Engineer: The target is an ATP-binding protein from Streptosporangiaceae: MKDDGVPAHVTRAARECAFSLADLPDLREYAAAEALRRGMREDAIGDFLVALNEVATNAVTHGSTKARLTIWSEGPALVVAVHDDGPEWRLEGEPGHDPPPEDATSGMGLWVARMLSSDLHVTTGPGGTTVTMRFRVGQG

The starting design is a nanobody: QLQLVESGGGLVQAGGSMRLSCAASGSVSGYIMGWHRQAPGKQRELVAAIKGRLTMYDDSVKGRFTISRDNTKNTVYLQMNSLKVEDTAVYYCAREDGKSGSNVYWGQGTQVTVSS

Predicted structure:
């Protein structure tokens, strides 16, 4: 599949992109291309983009108009981090581990992103919030 | 057939600046356009890419390089500032056609040499 024809080390360097809400369609297209270059199977791209879209949308609607996407590889994992300078999250437990209350208008996206990724971690504080996701790649 | 022609390379001292241009024989609008580089004995690596207003940079050049484009001239640029010896490479322009880079057109490359 993609892994058979593309040397993994060609795409290992981290890539970083600043974006705003209006950029989300182009961000998804770029991220899909980058994920494929780094060995993600074509049939996994849909779930990857859903997870990315939820996290990226949250980042540019959570008190900030700009966010940063960083993509890199860690062994067999594609790692994606989305950072925003918005207000610190108030964390009560592990974000995205449980479905939000049925009347909540937030939190559903992180729950979906955690379900679609191998791992999701949130770091938040006065400097902003970073959501880091891992997706397995390769092995077609 | 699409042609991409890079220009603007040459010799520059470390700390200096240089601007590369990529003239396309067809549209650059609507495509992921990229600059890649290949140093001697190394594999080609993506340096910067642009799609719409979105720009993407390799960490090694962020803050120093700026990609831009002029859709009316079908031209993509790479402004390189604060150049380092490790930026020495052949720089290639690329247009990614098709979904997720399934078809890539390459220019012939332009040499950038940064002397200390």

How does it sit?

Analyst: All structures and outcomes here are computed, not measured. Numbering runs sequentially along each chain, not by an antibody scheme.

The binder leans heavily on CDR2. Its Leu54 and Met56 cover a largely hydrophobic patch formed by target Cys17, Phe19, Leu27 and Tyr30, while its Tyr57 and Asp59 make backbone hydrogen bonds with target Glu16 and Ala14. Salt bridges surround these: binder Lys51 with target Asp26 and Glu29, Arg53 with target Asp23, Asp58 with target Arg15, framework Lys62 with target Glu16, and Glu96 of CDR3 with target Arg37.

Engineer: Binder Gly52 grazes target Asp26, and Arg53 pairs with target Asp23. Do Gly52Lys and Arg53Ser make this a weaker binder?

Analyst: Yes, it is predicted to be weaker, with no reliable placement on the target. Serine gives up the salt bridge and lysine may crowd the loop, but either could be responsible.

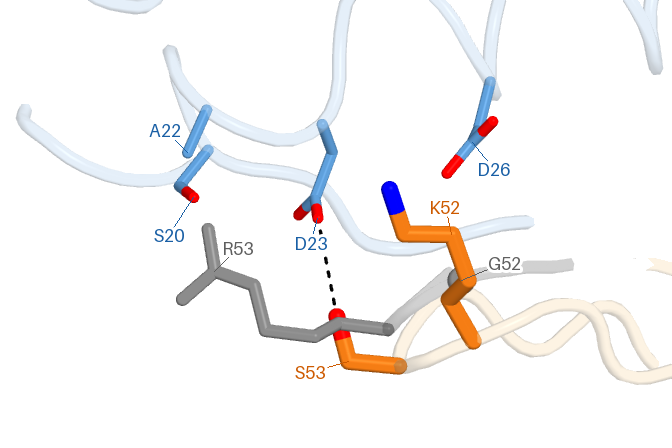
Gly52Lys and Arg53Ser near target Ser20, Asp23 and Asp26, with old side chains gray, new ones orange and target residues blue. Dashes in these pictures mark polar contacts in a single prediction; the text goes by what most predictions agree on, which may be fewer bonds.

Engineer: Val104, in the binder's CDR3, has no lasting target contact. Does Val104Ile weaken or strengthen binding?

Analyst: Neither; predicted binding is steady. Isoleucine also stays off the target, which probably makes its extra carbon immaterial. The start remains the working design.

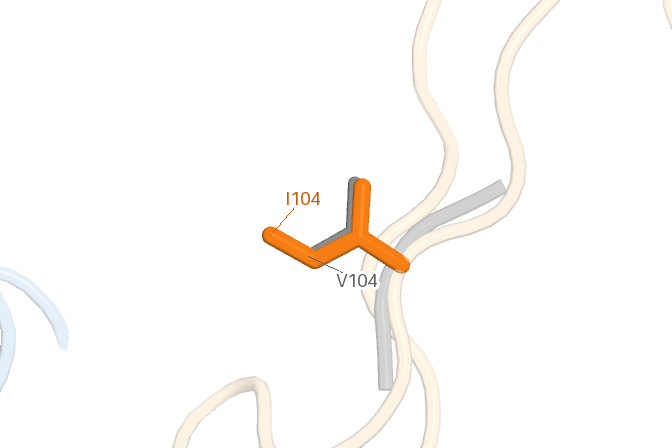
Val104Ile, with no target residue close enough to draw.

Engineer: Binder Tyr57 bonds through its backbone to target Glu16. What's the likely effect of Tyr57Phe?

Analyst: Likely no real difference in modelled binding, and it isn't kept. Phenylalanine only brushes target Ala14, Arg15 and Glu16, yet the tyrosine hydroxyl seems dispensable.

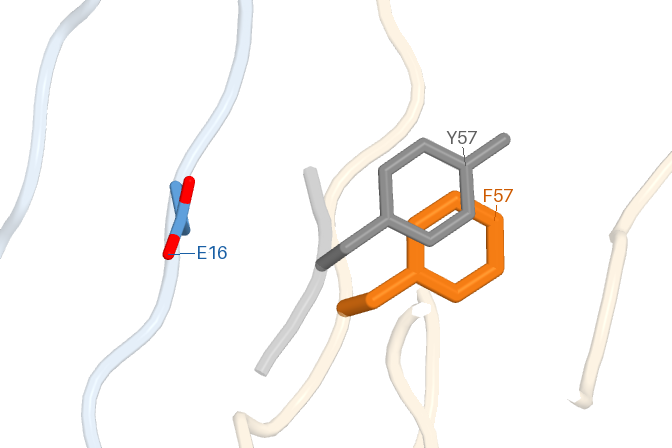
Tyr57Phe beside target Glu16.

Engineer: Ser100 in CDR3 rests against target Leu36. In your view, does Ser100Trp make the binder stick better?

Analyst: No, it makes predicted binding worse, and the complex becomes uncertain. A large ring might seem suited to a leucine neighbor, but tryptophan may not fit from this position.

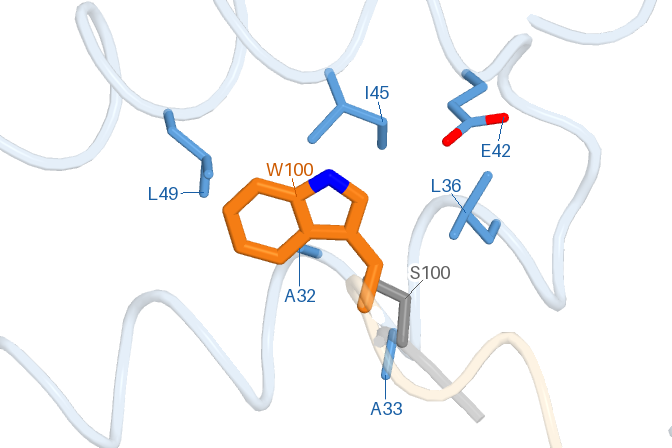
Ser100Trp among target Ala32, Leu36, Glu42 and Ile45.

Engineer: Binder Ala49 just reaches target Tyr30, and Lys51 bridges to target Asp26 and Glu29. Do Ala49Val and Lys51Ser make a weaker binder?

Analyst: Yes, weaker in the prediction, and without a dependable pose. Serine cannot offset the acidic helix's charge, and valine may crowd the target tyrosine. Their effects can't be separated.

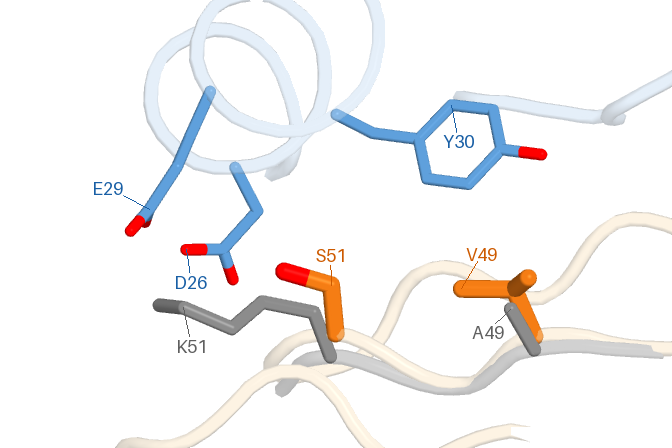
Ala49Val and Lys51Ser laid onto the earlier design's pose, near target Asp26, Glu29 and Tyr30.

Engineer: Back to binder Arg53 and its salt bridge with target Asp23. Does Arg53Leu alone weaken or strengthen binding?

Analyst: It weakens computed binding, leaving the binder's position unclear. With only this residue changed, the result suggests that a hydrophobic side chain is a poor substitute for a positive one beside that aspartate.

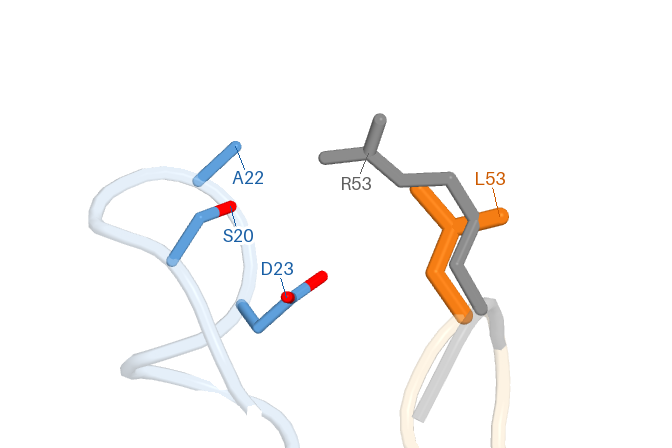
Arg53Leu laid onto the earlier design's pose, near target Ser20, Ala22 and Asp23.

Engineer: Binder Tyr57 has its backbone bond to target Glu16, and Glu96 pairs with target Arg37. What's the likely effect of Tyr57Phe with Glu96Leu?

Analyst: A loss in binding is expected, and no clear arrangement emerges. Since Tyr57Phe alone is about neutral, suspicion falls on Glu96Leu, which would deprive the target arginine of its countercharge.

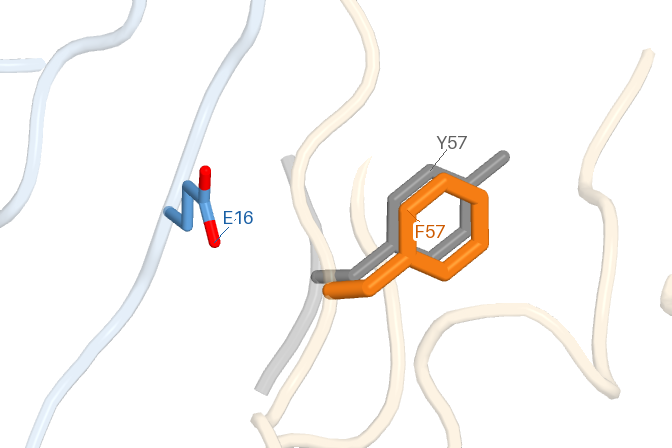
Tyr57Phe next to target Glu16.

Engineer: Binder Leu54 nestles among target Cys17, Phe19, Asp23, Asp26 and Leu27. Would you say Leu54Tyr makes the binder stick better?

Analyst: No, predicted binding is worse, with no trustworthy pose. This hollow between strand and helix probably lacks room for a rigid ring with a polar tip. The working design is still the start.

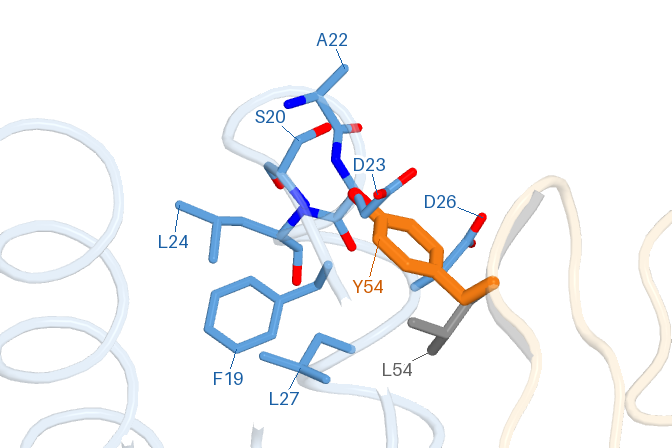
Leu54Tyr laid onto the earlier design's pose, among target Phe19, Asp23, Asp26 and Leu27.

Engineer: Binder Lys51 pairs with target Asp26 and Glu29, while Thr55 skims target Glu16, Cys17 and Ala18. Do Lys51Leu and Thr55Glu make this a weaker binder?

Analyst: No, a stronger one by prediction, and both enter the working design. Leu51 lies against the same acids without salt bridges, Glu55 still only skims the strand, and binder Leu54 eases off target Cys17. These contacts don't explain the gain, and neither change can take sole credit.

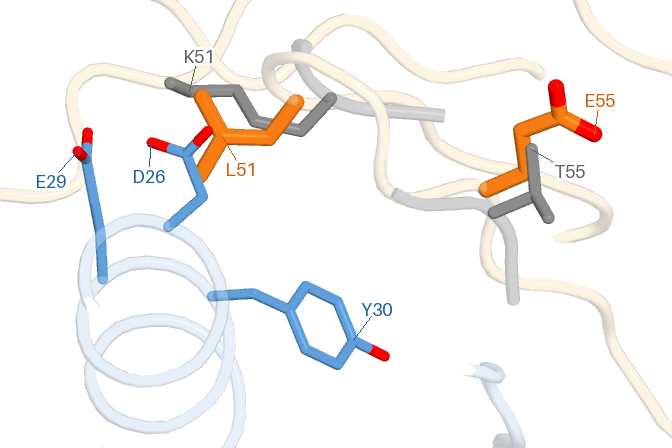
Lys51Leu and Thr55Glu, with target Asp26, Glu29 and Tyr30.

Engineer: In that design, binder Glu55 skims the strand and Asp58 only lightly meets target Arg12, Ala14 and Arg15. Do Glu55Tyr and Asp58Tyr weaken or strengthen binding?

Analyst: They weaken predicted binding greatly, and the binder has no settled placement. Losing a negative charge near the target arginines could matter, as could the bulk of either ring.

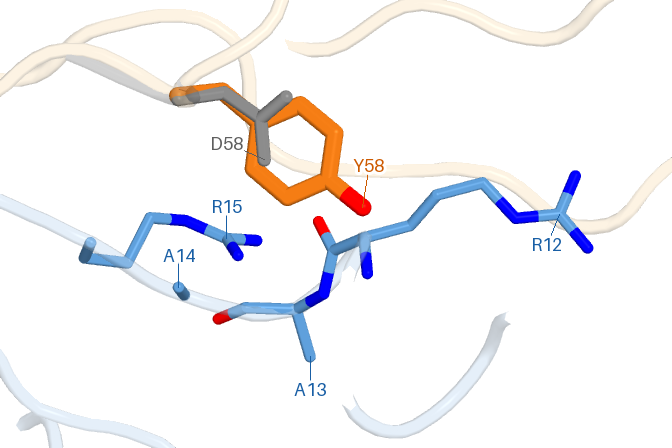
Asp58Tyr laid onto the earlier design's pose, near target Arg12, Ala14 and Arg15.

Engineer: Binder Leu51 lies against target Asp26 and Glu29, and Gly101 in CDR3 has no consistent partner. What's the likely effect of Leu51Lys with Gly101Phe?

Analyst: Likely a gain in computed binding. Lys51 recovers its salt bridges, and Phe101 settles on target Leu36. Elsewhere, binder Asp59 gains packing against target Ala14, while Lys62 loses it against target Glu16. Charge pairing and new hydrophobic burial may both contribute. The working design is now the start plus Thr55Glu and Gly101Phe.

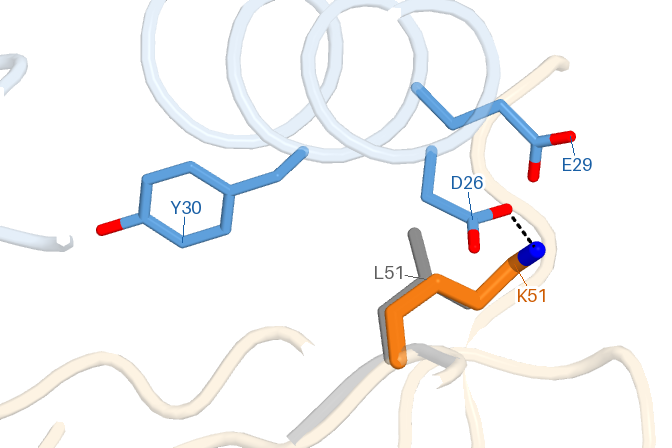
Leu51Lys beside target Asp26, Glu29 and Tyr30.

Engineer: Binder Arg53 now hydrogen-bonds to target Ser20 besides pairing with target Asp23, and Tyr57 holds the backbone of target Glu16. Do you expect Arg53Thr and Tyr57Asp to make the binder stick better?

Analyst: No, they make modelled binding far worse. Thr53 hydrogen-bonds to target Asp23 but offers no charge, and Asp57 hardly meets target Glu16. Binder Leu46 comes off target Arg15, though Leu54 regains target Cys17. The lost salt bridge and repulsion between the new aspartate and the target glutamate are both plausible causes.

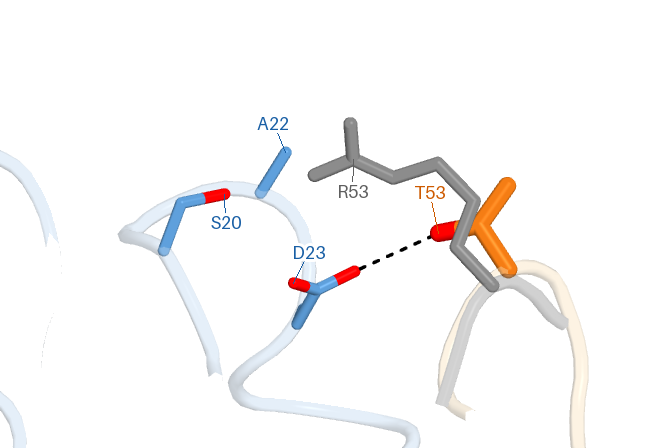
Arg53Thr near target Ser20, Ala22 and Asp23.

Engineer: Next to binder Tyr57 and its backbone bond, Asp58 forms a salt bridge with target Arg15 in the working design. Do Tyr57His and Asp58Leu make a weaker binder?

Analyst: Yes, it is predicted to be much weaker. His57 keeps the backbone bond, and Leu58 leans on target Ala13 and Arg15. Again binder Leu46 loses target Arg15 and Leu54 gains target Cys17. Nonpolar contact may be a poor replacement for the charge pair, although histidine could share the blame.

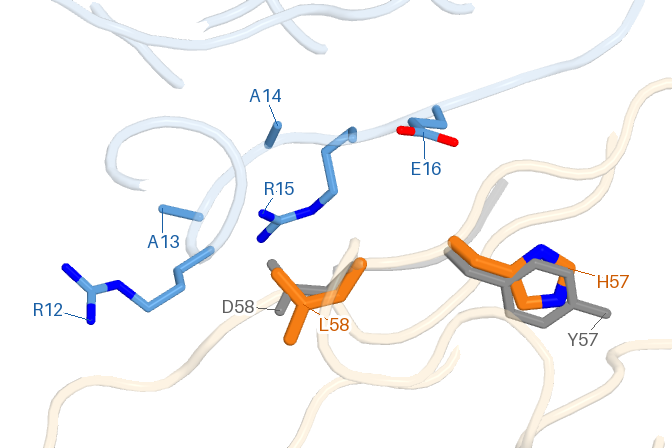
Tyr57His and Asp58Leu along target Ala13, Ala14, Arg15 and Glu16.

Engineer: Take binder Asp58 by itself, with that bridge to target Arg15. Does Asp58Val weaken or strengthen binding?

Analyst: It sharply weakens predicted binding, and no convincing pose remains. This isolates the position. Together with the tyrosine and leucine designs, it suggests that a small acid is needed beside the target arginine.

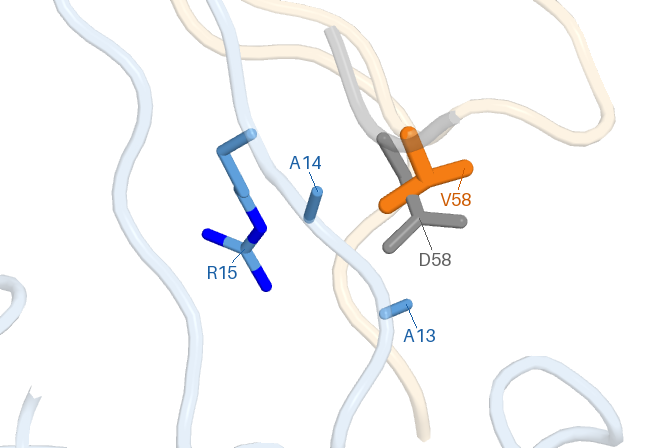
Asp58Val near target Ala13, Ala14 and Arg15.

Engineer: Binder Gly52 grazes target Asp26, and Leu54 sits against target Phe19, Asp23, Asp26 and Leu27. What's the likely effect of Gly52Lys with Leu54Met?

Analyst: Likely a large loss in modelled binding, with the placement unresolved. Both designs carrying Gly52Lys lose ground, so the loop may need glycine's small size or backbone freedom. But that change never appears alone, and methionine may fit the hollow less well.

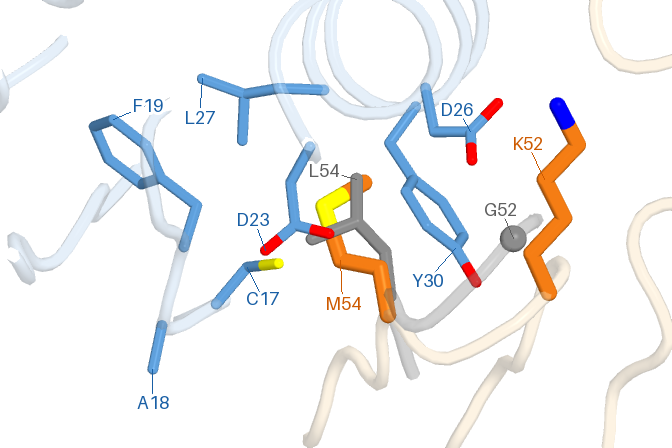
Gly52Lys and Leu54Met near target Phe19, Asp23, Asp26 and Leu27.

Engineer: Binder Met56 rests on target Cys17 and Tyr30. In your view, does Met56Val make the binder stick better?

Analyst: Yes, it improves predicted binding greatly and joins the working design. Val56 keeps those partners and adds target Arg15. Binder Leu54 trades target Phe19 and Asp23 for Cys17, and binder Lys62 lies against target Glu16 again. A short, branched side chain probably lets the surfaces seat more closely, with less flexibility to lose than methionine.

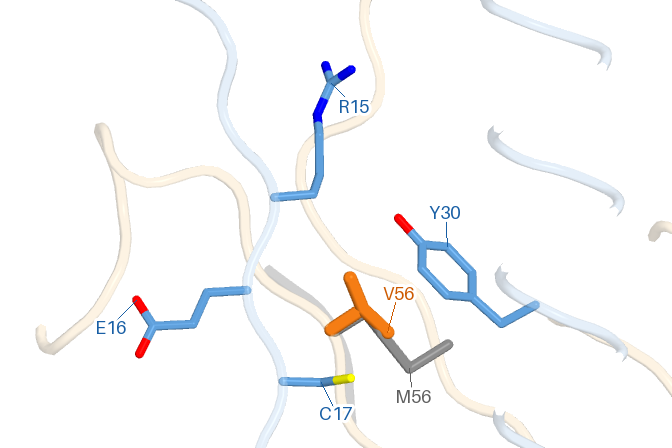
Met56Val among target Arg15, Glu16, Cys17 and Tyr30.

Engineer: Which design is best overall?

Analyst: The one carrying Thr55Glu, Met56Val and Gly101Phe. It is predicted to bind far better than the start, with a confidently modelled interface: QLQLVESGGGLVQAGGSMRLSCAASGSVSGYIMGWHRQAPGKQRELVAAIKGRLEVYDDSVKGRFTISRDNTKNTVYLQMNSLKVEDTAVYYCAREDGKSFSNVYWGQGTQVTVSS

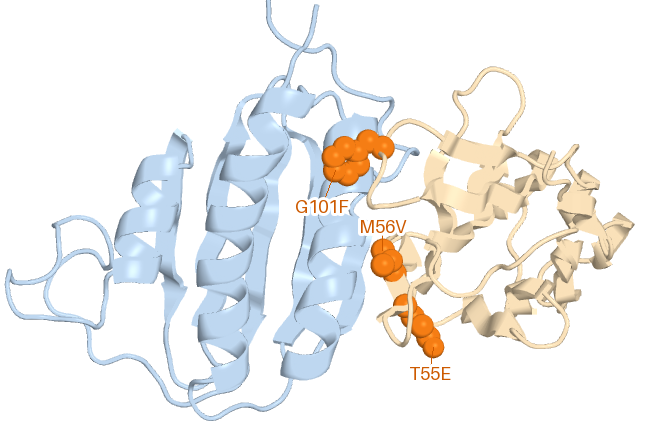
The whole final complex, with the target pale blue, the binder pale orange and side chains that differ from the start as orange spheres.

Engineer: So what does this target want from a binder?

Analyst: The predictions favor compact hydrophobic side chains at the center: binder Leu54 against target Cys17, Leu27 and Tyr30, and Val56 against target Arg15, Cys17 and Tyr30. That valine is the only gain traced to a single change. Alongside, binder positions 57 and 59 bond to the target backbone, and tyrosine or phenylalanine serves at 57.

Around the center, they favor complementary charges. The evidence is most direct for binder Asp58 facing target Arg15, and indirect for Glu96 facing target Arg37. Binder Lys51 pairs with target Asp26 and Glu29, and Lys62 with target Glu16, though neither contribution is isolated. Arginine is favored at binder position 53, even though its salt bridge is not among the best design's main contacts. In CDR3, Phe101 covers target Ala32, Leu36, Glu42 and Ile45, but like binder Glu55 it arrives with another change, so its own worth is uncertain.

The predictions argue against bulky rings at binder positions 54 and 100, against hydrophobic replacements for the charges at 53, 58 and probably 96, and, more tentatively, against lysine in place of Gly52.